# An antibody Fv against a DUF5655 protein

The target is a DUF5655 domain-containing protein from Actinomycetes, possibly one domain of it.

Target sequence: MAQQRPASAESTPEQVFSNSPERLRIYEAVGRALSGAVPATVHTTISQVAFRNRRGFAYVWNPRRHLKTDVPAVLSIVLPRRLESSRFKEIVHPSPGVWMHHLELRTVEDIDDEVAGWLEEAFAAAG

Starting Fv: VH: QVQLQQSGTELKKPGASVKISCKATGYKLEVHDMEWIKQRPGHGLEWIGEINVEIGFTNYNENFKGKATFTANTSSNTVYMQLSSLTSEDSAVYYCARGNGEIYLDYWGQGTLVTVSA VL: DIVMTQSQKFMSTSVGDRVSVTCKASQNVGNEVAWYQEKPGQSPKTLIYSASKRFSGVPDRFTGSASGTDFTLTITNVQSEDLAEYFCQQYKDYPLTFGGGTKLEIK

Folding the sequences together gives this model.
């Protein structure tokens, strides 16, 4: 069997977002909304940037790497309840007590007080 | 060392369903997308779809929407693919394979043979 | 969908030879092409990604190249263990698509 490289390699946000200034500005705005409110930690994988309390509660990812889309970034918010908002492109329920809400982000202004409130609730629920 | 271990051979009747497992070792399932590939003799390789377990995202090839469904169990580090309403055209070897974010496949499972016959 | 075409289904060669397996994309895919090797009785293994980059542990006698939408896997100094089916794959856009495969036989 040919030797494979060990599975590893933390990615950087620049790699996740294809070195796109537009996508990175939006990602960074999510980080700013969180850093002023909650002490989340940040973990970057090959596909997404995760914000964590004890568990991951918010994820920012590049939808162009998965879909034919012009949307620069998606924010996925984990809550133990389904939010009632038309802003979410999709809401999935992968397991009991876990609701994943996918919010398309087109500009930094999409990260408003309502989104910040959802992120604070998600952080608290992930503790 | 990364390894993907799939469940064993399945013999099914038309109209039945089958659930194939793919257990990952050597990394956490949440870190990489998992891809599913169909291989029939004379038809080459066909991408069925993908799942990102951490964000709850699935993306299916249009040809397999309604046929294939992906689920995961993170506590057992296992992804599943269910195939419904089986026909003889579903007879194939099915692979799980790990994506690396640019969506080329780096590690492959050993394959699961599904045979559908009357 | 992007169609990947491997026009040669079978190729025959001898140990020590040089052989080239070709693959054509139906539209521009940049360098987002991978090559896989499937030996008899084994699952596929990754040889090349980004059109020309060798995956870890792949001998340097395997070389990938691209010219426009034409992609080539070249094997120099062919060995008996290179008996396999070779597939190209594009990963520029969904759905991911594969070439039909090229079976390499060693005389």
């Amino acid at each position: 069997m040919a030797q494979q490289r060990p599975a590893s390699a933390e990615s950087t946000p620049e790699q996740v977002f294809s070195n796109s200034p537009e996508r990175l500005r939006i990602y960074e705005a999510v980080g700013r909304a969180l850093s002023g409110a909650v002490p989340a930690t940040v973990h970057t994988t090959i596909s997404q940037v995760a914000f964590r309390n004890r568990r991951g509660f918010a994820y920012v990812w590049n939808p162009r790497r998965h879909l034919k889309t012009d949307v620069p970034a998606v924010l996925s918010i984990v809550l133990p309840r389904r939010l009632e908002s038309s802003r979410f492109k999709e809401i999935v329920h992968p397991s009991p007590g876990v609701w994943m809400h996918h919010l398309e982000l087109r500009t930094v202004e999409d990260i408003d007080d309502e989104v910040a409130g959802w992120l604070e609730e998600a952080f608290a629920a992930a503790g | 060392q990364v390894q993907l271990q799939q469940s064993g051979t399945e013999l099914k009747k038309p109209g039945a369903s089958v659930k194939i497992s793919c257990k990952a070792t050597g990394y956490k399932l949440e870190v990489h997308d998992m891809e599913w590939i169909k291989q029939r003799p004379g038809h080459g390789l066909e991408w069925i779809g993908e799942i990102n377990v951490e964000i709850g995202f699935t993306n299916y090839n249009e040809n397999f929407k309604g046929k294939a469904t992906f689920t995961a169990n993170t506590s057992s580090n296992t992804v599943y693919m269910q195939l419904s309403s089986l026909t003889s055209e579903d007879s194939a070897v099915y692979y799980c394979a790990r994506g690396n974010g640019e969506i080329y496949l780096d590690y492959w499972g050993q394959g699961t043979l599904v045979t559908v016959s009357a | 969908d992007i169609v990947m075409t491997q026009s040669q289904k079978f190729m025959s060669t001898s140990v020590g030879d040089r052989v080239s397996v070709t693959c054509k994309a139906s539209q521009n895919v940049g360098n987002e092409v991978a090559w896989y090797q499937e030996k008899p009785g084994q699952s596929p293994k990754t040889l090349i990604y980004s059109a020309s980059k060798r995956f870890s542990g792949v001998p340097d006698r395997f070389t990938g190249s691209a010219s426009g939408t034409d992609f080539t896997l070249t094997i120099t100094n062919v060995q008996s263990e290179d008996l396999a089916e070779y597939f190209c794959q594009q990963y520029k856009d969904y759905p991911l698509t594969f070439g039909g495969g090229t079976k390499l036989e060693i005389k």

The site combines a strand surface bearing Y59, W61 and H102, a loop around Q48, and a basic helical stretch, R64 to H66, followed by L67 and K68. Binder residues always carry VH or VL, while residues without a prefix are the target's. Numbering is sequential along each chain and follows no antibody scheme. All structures and binding outcomes here are computed, and none is measured.

## Round 1: VH G101E and VH E102Y

Following VH G101E and VH E102Y, the target is predicted to be bound worse than by the starting design, which remains the incumbent, or best so far. In its CDR-H3, the backbone of VH G101 hydrogen-bonds to R65, which VH E102 only grazes. The variant cannot be placed reliably, so its contacts offer no explanation.

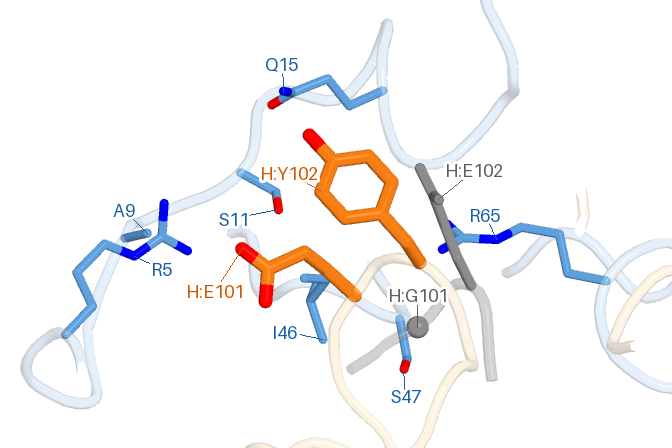
VH G101E and VH E102Y are overlaid on the earlier pose near I46 and R65, with old side chains gray, new ones orange and target residues blue. Here and below, any dashes link polar atoms that lie close in one sampled model; the description keeps to bonds found in a majority of the models.

## Round 2: VH G56A

The VH G56A variant, modelled with the target, appears a far stronger binder. Glycine at this CDR-H2 position only brushes V92 and H102. Alanine rests against P94 and M100, and its backbone hydrogen-bonds to H102. The added methyl plausibly covers a nonpolar patch while steadying the loop. The edit is kept, and the new model also puts VL K92 near the like charge of R64.

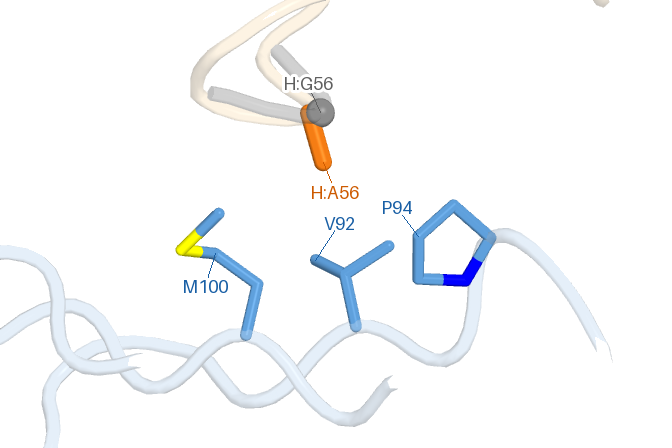
VH G56A is shown beside V92, P94 and M100.

## Round 3: VL K92D and VL D93E

With VL K92D and VL D93E, the binder is predicted to hold the target more firmly. In CDR-L3, VL D92 replaces the like-charge pairing with a salt bridge and a backbone hydrogen bond to R64. VL E93 keeps the packing and salt bridge with K68 that aspartate makes in the incumbent. The change at R64 is the likelier cause, though it is not isolated. Both edits go forward.

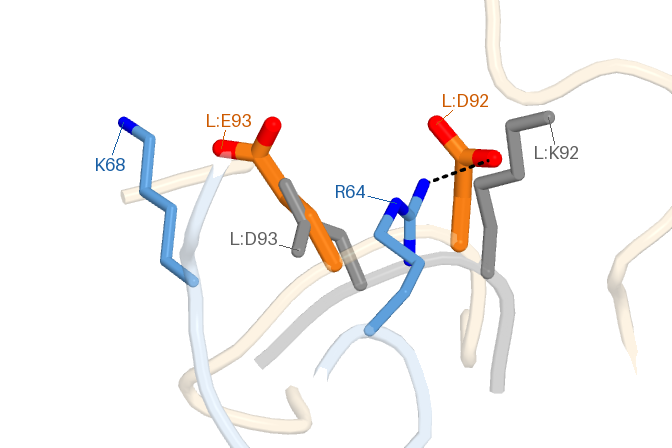
VL K92D and VL D93E are shown with R64 and K68.

## Round 4: VH G101H, VH I103D and VL D92Y

VH G101H, VH I103D and VL D92Y leave the Fv a stronger predicted binder. VH H101 retains the backbone bond to R65 and adds packing against I46. VH D103 lies against R65 as isoleucine does, but also pairs with its charge. VL Y92 gives up the salt bridge to R64 and keeps the backbone bond. Elsewhere, VH N52 gains a hydrogen bond to S47, and the VH I55 backbone regains one to H102. Credit cannot be divided, and all three edits join the incumbent.

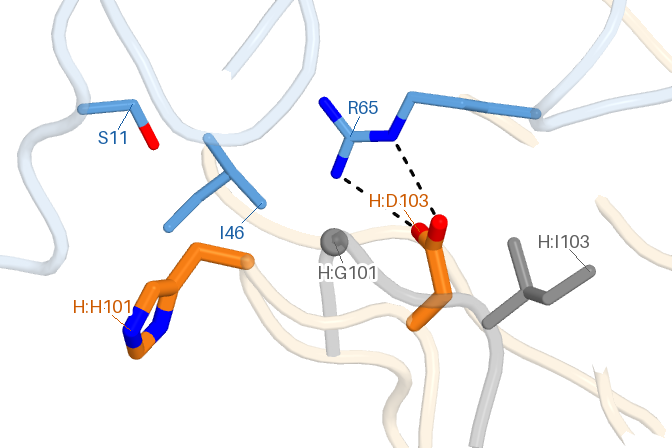
VH G101H and VH I103D are shown with S11, I46 and R65.

## Round 5: VH E54K, VH A56G and VH F57L

Following VH E54K, VH A56G and VH F57L, predicted binding is far worse than the incumbent's. There, VH E54 hydrogen-bonds to Q48 and touches Y59, VH A56 covers P94 and M100, and VH F57 nestles among W61, H66 and L67. The variant has no dependable pose and is dropped. Undoing round 2 probably contributes, but the charge reversal and lost ring may too.

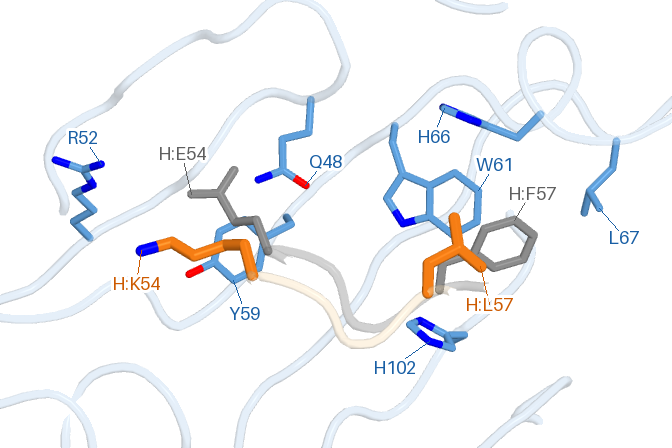
VH E54K and VH F57L are shown with Q48, Y59, W61, H66 and L67.

## Round 6: VL Y92E

The modelled VL Y92E variant seems about as good a binder as the incumbent, which stays. Glutamate keeps tyrosine's backbone bond to R64 and restores a salt bridge. That bridge apparently brings little net benefit, perhaps because pairing charges costs them some hydration.

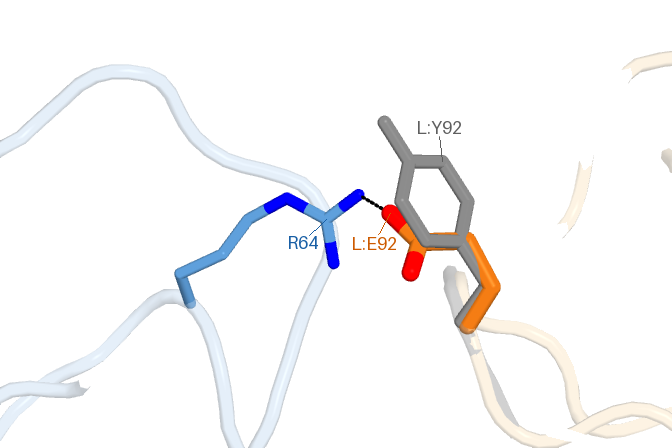
VL Y92E is shown beside R64.

## Round 7: VH N59F

With VH N59F, the computed hold on the target is far looser, and the edit is discarded. Asparagine hydrogen-bonds to the H66 backbone, whereas phenylalanine presses against W61, H66 and L67, already the partners of VH F57. VH F57 loses H66, and the bonds from VH N52 to S47 and VH I55 to H102 disappear. The two rings seem to compete for one surface.

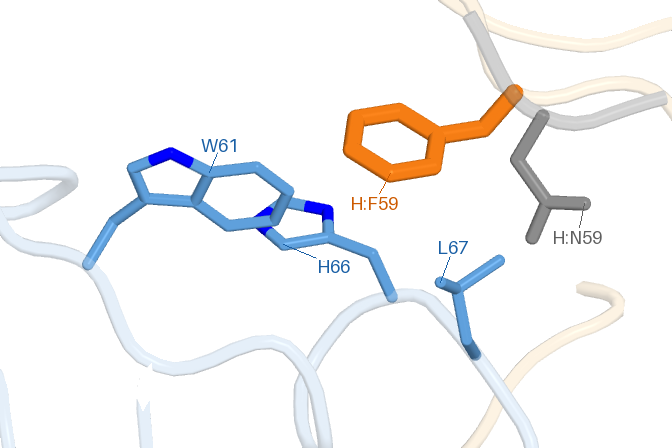
VH N59F is shown with W61, H66 and L67.

## Round 8: VH F57S

VH F57S leaves the Fv a far weaker binder in the prediction, so phenylalanine stays. Its ring spans W61, H66 and L67, while serine scarcely reaches W61. VH N52 also loses its bond to S47, and VH I55 and VH A56 lose theirs to H102. The ring's packing therefore appears to position much of CDR-H2.

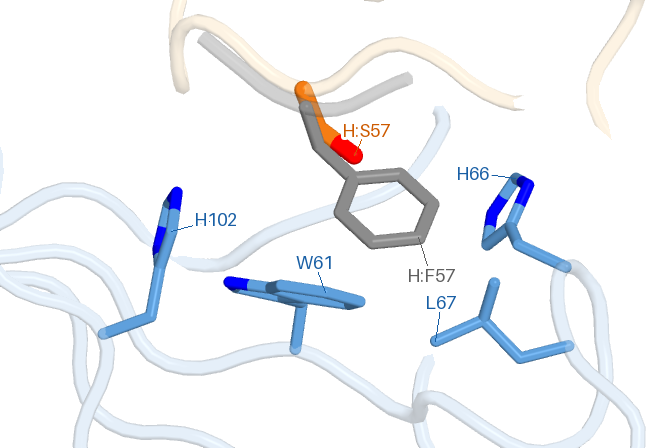
VH F57S is shown with W61, H66, L67 and H102.

## Round 9: VH V31Y, VH E54D and VH H101F

Following VH V31Y, VH E54D and VH H101F, the target is expected to be bound far worse, and the incumbent stands. VH V31 skims I46, whereas tyrosine leans on T45. VH D54 keeps the Q48 hydrogen bond and Y59 contact but no longer packs against Q48. VH F101 preserves histidine's contacts and adds Q15. These modest changes do not explain so large a loss.

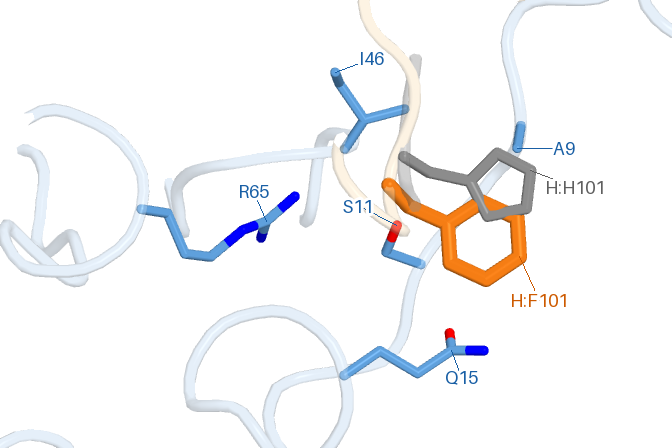
VH H101F is shown with Q15, I46 and R65.

## Round 10: VH E30R and VH N52R

The variant with VH E30R and VH N52R looks far weaker as a modelled binder and is set aside. Either residue at VH position 30 hardly meets Q48. VH R52 still hydrogen-bonds to S47 and Q48 and extends to W61 and H66. New bonds form nearby, but VH E54 loses its bond to Q48 and VH A56 its bond to H102. Crowding by VH R52 is plausible, though both edits also add positive charge against a partly basic site.

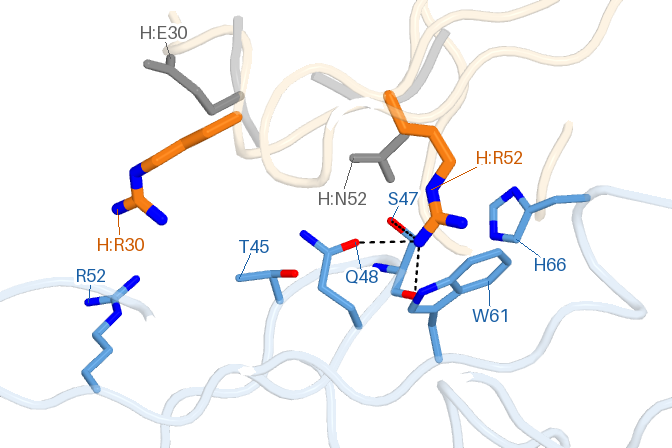
VH E30R and VH N52R are shown with S47, Q48, W61 and H66.

## Round 11: VH V31D, VH D103I and VL Y92D

With VH V31D, VH D103I and VL Y92D, the binder is predicted to grip less firmly, and none is kept. VH position 31 remains peripheral, and VL D92 recovers the R64 salt bridge. VH I103 forfeits the salt bridge and close packing with R65, while VH N52 loses its S47 bond. This suggests, without isolating it, that pairing with R65 matters more than pairing with R64.

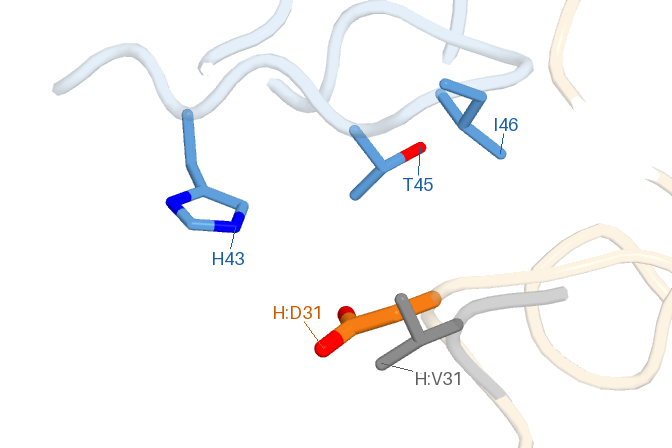
VH V31D is shown with H43, T45 and I46.

## Round 12: VH H32Y, VH D33S and VH E54Q

VH H32Y, VH D33S and VH E54Q leave a far weaker computed binder, so the incumbent remains. VH Y32 adds A9 to the existing I46 contact, VH S33 loses faint contacts with S47 and H66, and VH Q54 hydrogen-bonds to T45 as well as Q48. However, VH D103 and VL E93 lose their packing against R65 and K68, and VL Y92 loses its R64 bond. Local gains seem outweighed by loosening along the basic stretch.

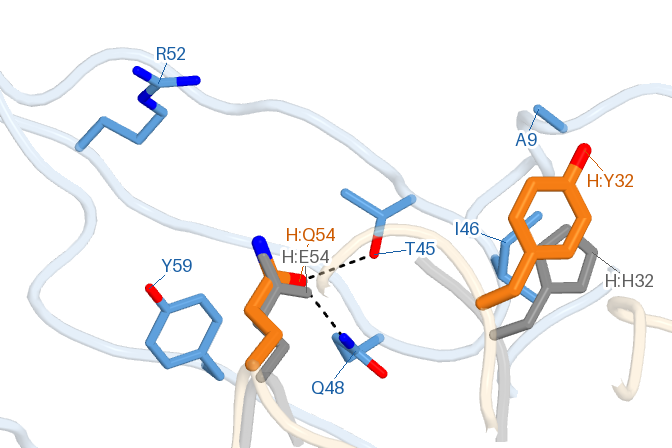
VH H32Y and VH E54Q are shown with A9, T45, I46, Q48 and Y59.

## Round 13: VH A56Q and VH N59S

Following VH A56Q and VH N59S, the target is predicted to be bound about as well as by the incumbent, which is retained. Glutamine reproduces alanine's contacts with P94, M100 and H102, and serine takes over asparagine's bond to the H66 backbone. Both positions appear to tolerate a substitute that does the same job.

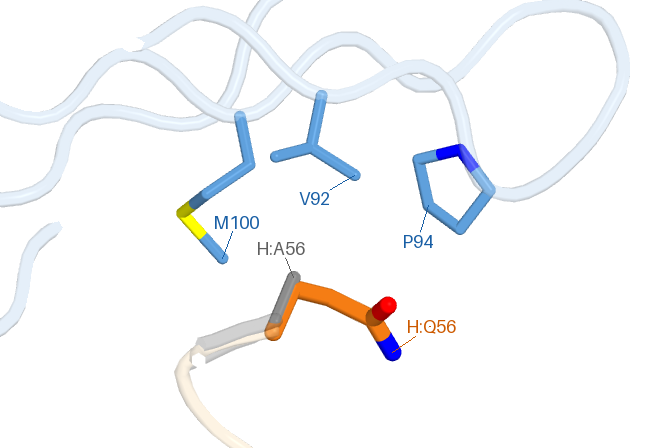
VH A56Q is shown with V92, P94 and M100.

## Round 14: VH D33S, VH E54Q and VL Y92D

The variant with VH D33S, VH E54Q and VL Y92D, once modelled, seems a weaker binder and is not adopted. VH position 33 stays marginal, and VH Q54 keeps the Q48 bond and Y59 contact. The pose shifts, however: VL D92 has no lasting contact, VL Y94 loses its bond to the R65 backbone, and VH D103 and VL E93 again lose packing. The two VH edits shared with round 12 may underlie this recurring loosening.

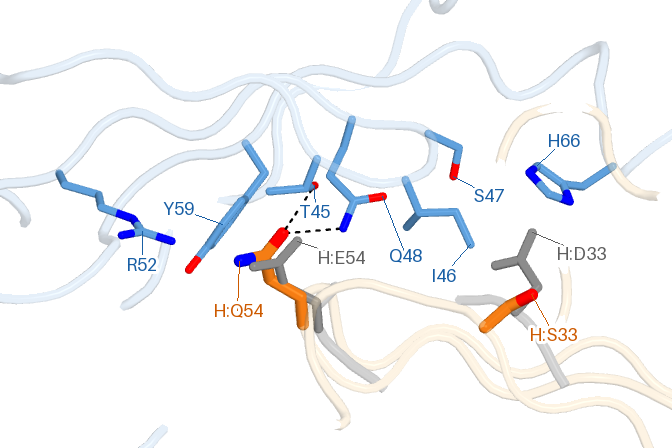
VH D33S and VH E54Q are shown with I46, S47, Q48, Y59 and H66.

## The final design

The best design is that of round 4, predicted to bind far better than the start, with a confidently modelled interface. It carries VH G56A, VH G101H, VH I103D, VL K92Y and VL D93E.

Final Fv: VH: QVQLQQSGTELKKPGASVKISCKATGYKLEVHDMEWIKQRPGHGLEWIGEINVEIAFTNYNENFKGKATFTANTSSNTVYMQLSSLTSEDSAVYYCARGNHEDYLDYWGQGTLVTVSA VL: DIVMTQSQKFMSTSVGDRVSVTCKASQNVGNEVAWYQEKPGQSPKTLIYSASKRFSGVPDRFTGSASGTDFTLTITNVQSEDLAEYFCQQYYEYPLTFGGGTKLEIK

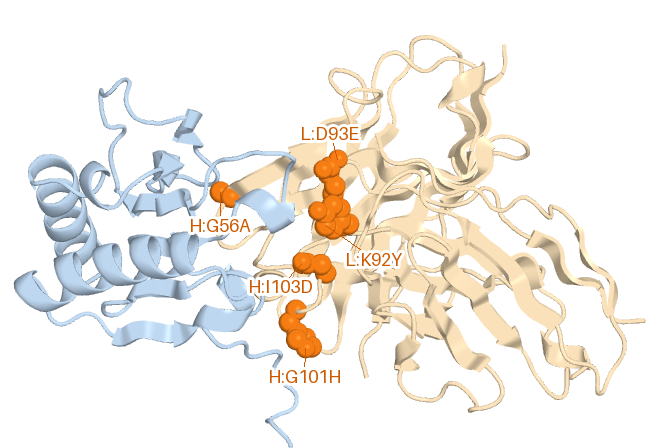
The whole complex shows the target in pale blue and the binder in pale orange, with side chains changed from the start as orange spheres.

## What this target wants

The predictions favor an interface built on CDR-H2: an aromatic VH F57 against W61, H66 and L67, a nonpolar VH I55 against Y59 and W61, and a side chain at VH position 56, alanine or apparently glutamine, to meet P94 and M100. Compact hydrogen-bonding residues suit VH positions 52 and 59. Glutamate is the safest choice at VH position 54, although its replacements are only tried alongside other edits.

Along the basic stretch, the favored combination pairs acidic VH D103 with R65 and acidic VL E93 with K68, while VH H101 bridges R65 and I46 and aromatic VL Y94 covers R65 to L67. VL position 92 accepts tyrosine or glutamate, both bonding to R64 through the backbone.

The predictions disfavor glycine at VH position 56, serine in place of VH F57 and a competing ring at VH position 59. Less certainly, they disfavor arginine at VH position 52 and positive charge beside R64. Added contacts appear to be worth little when they displace those that hold the loops in position.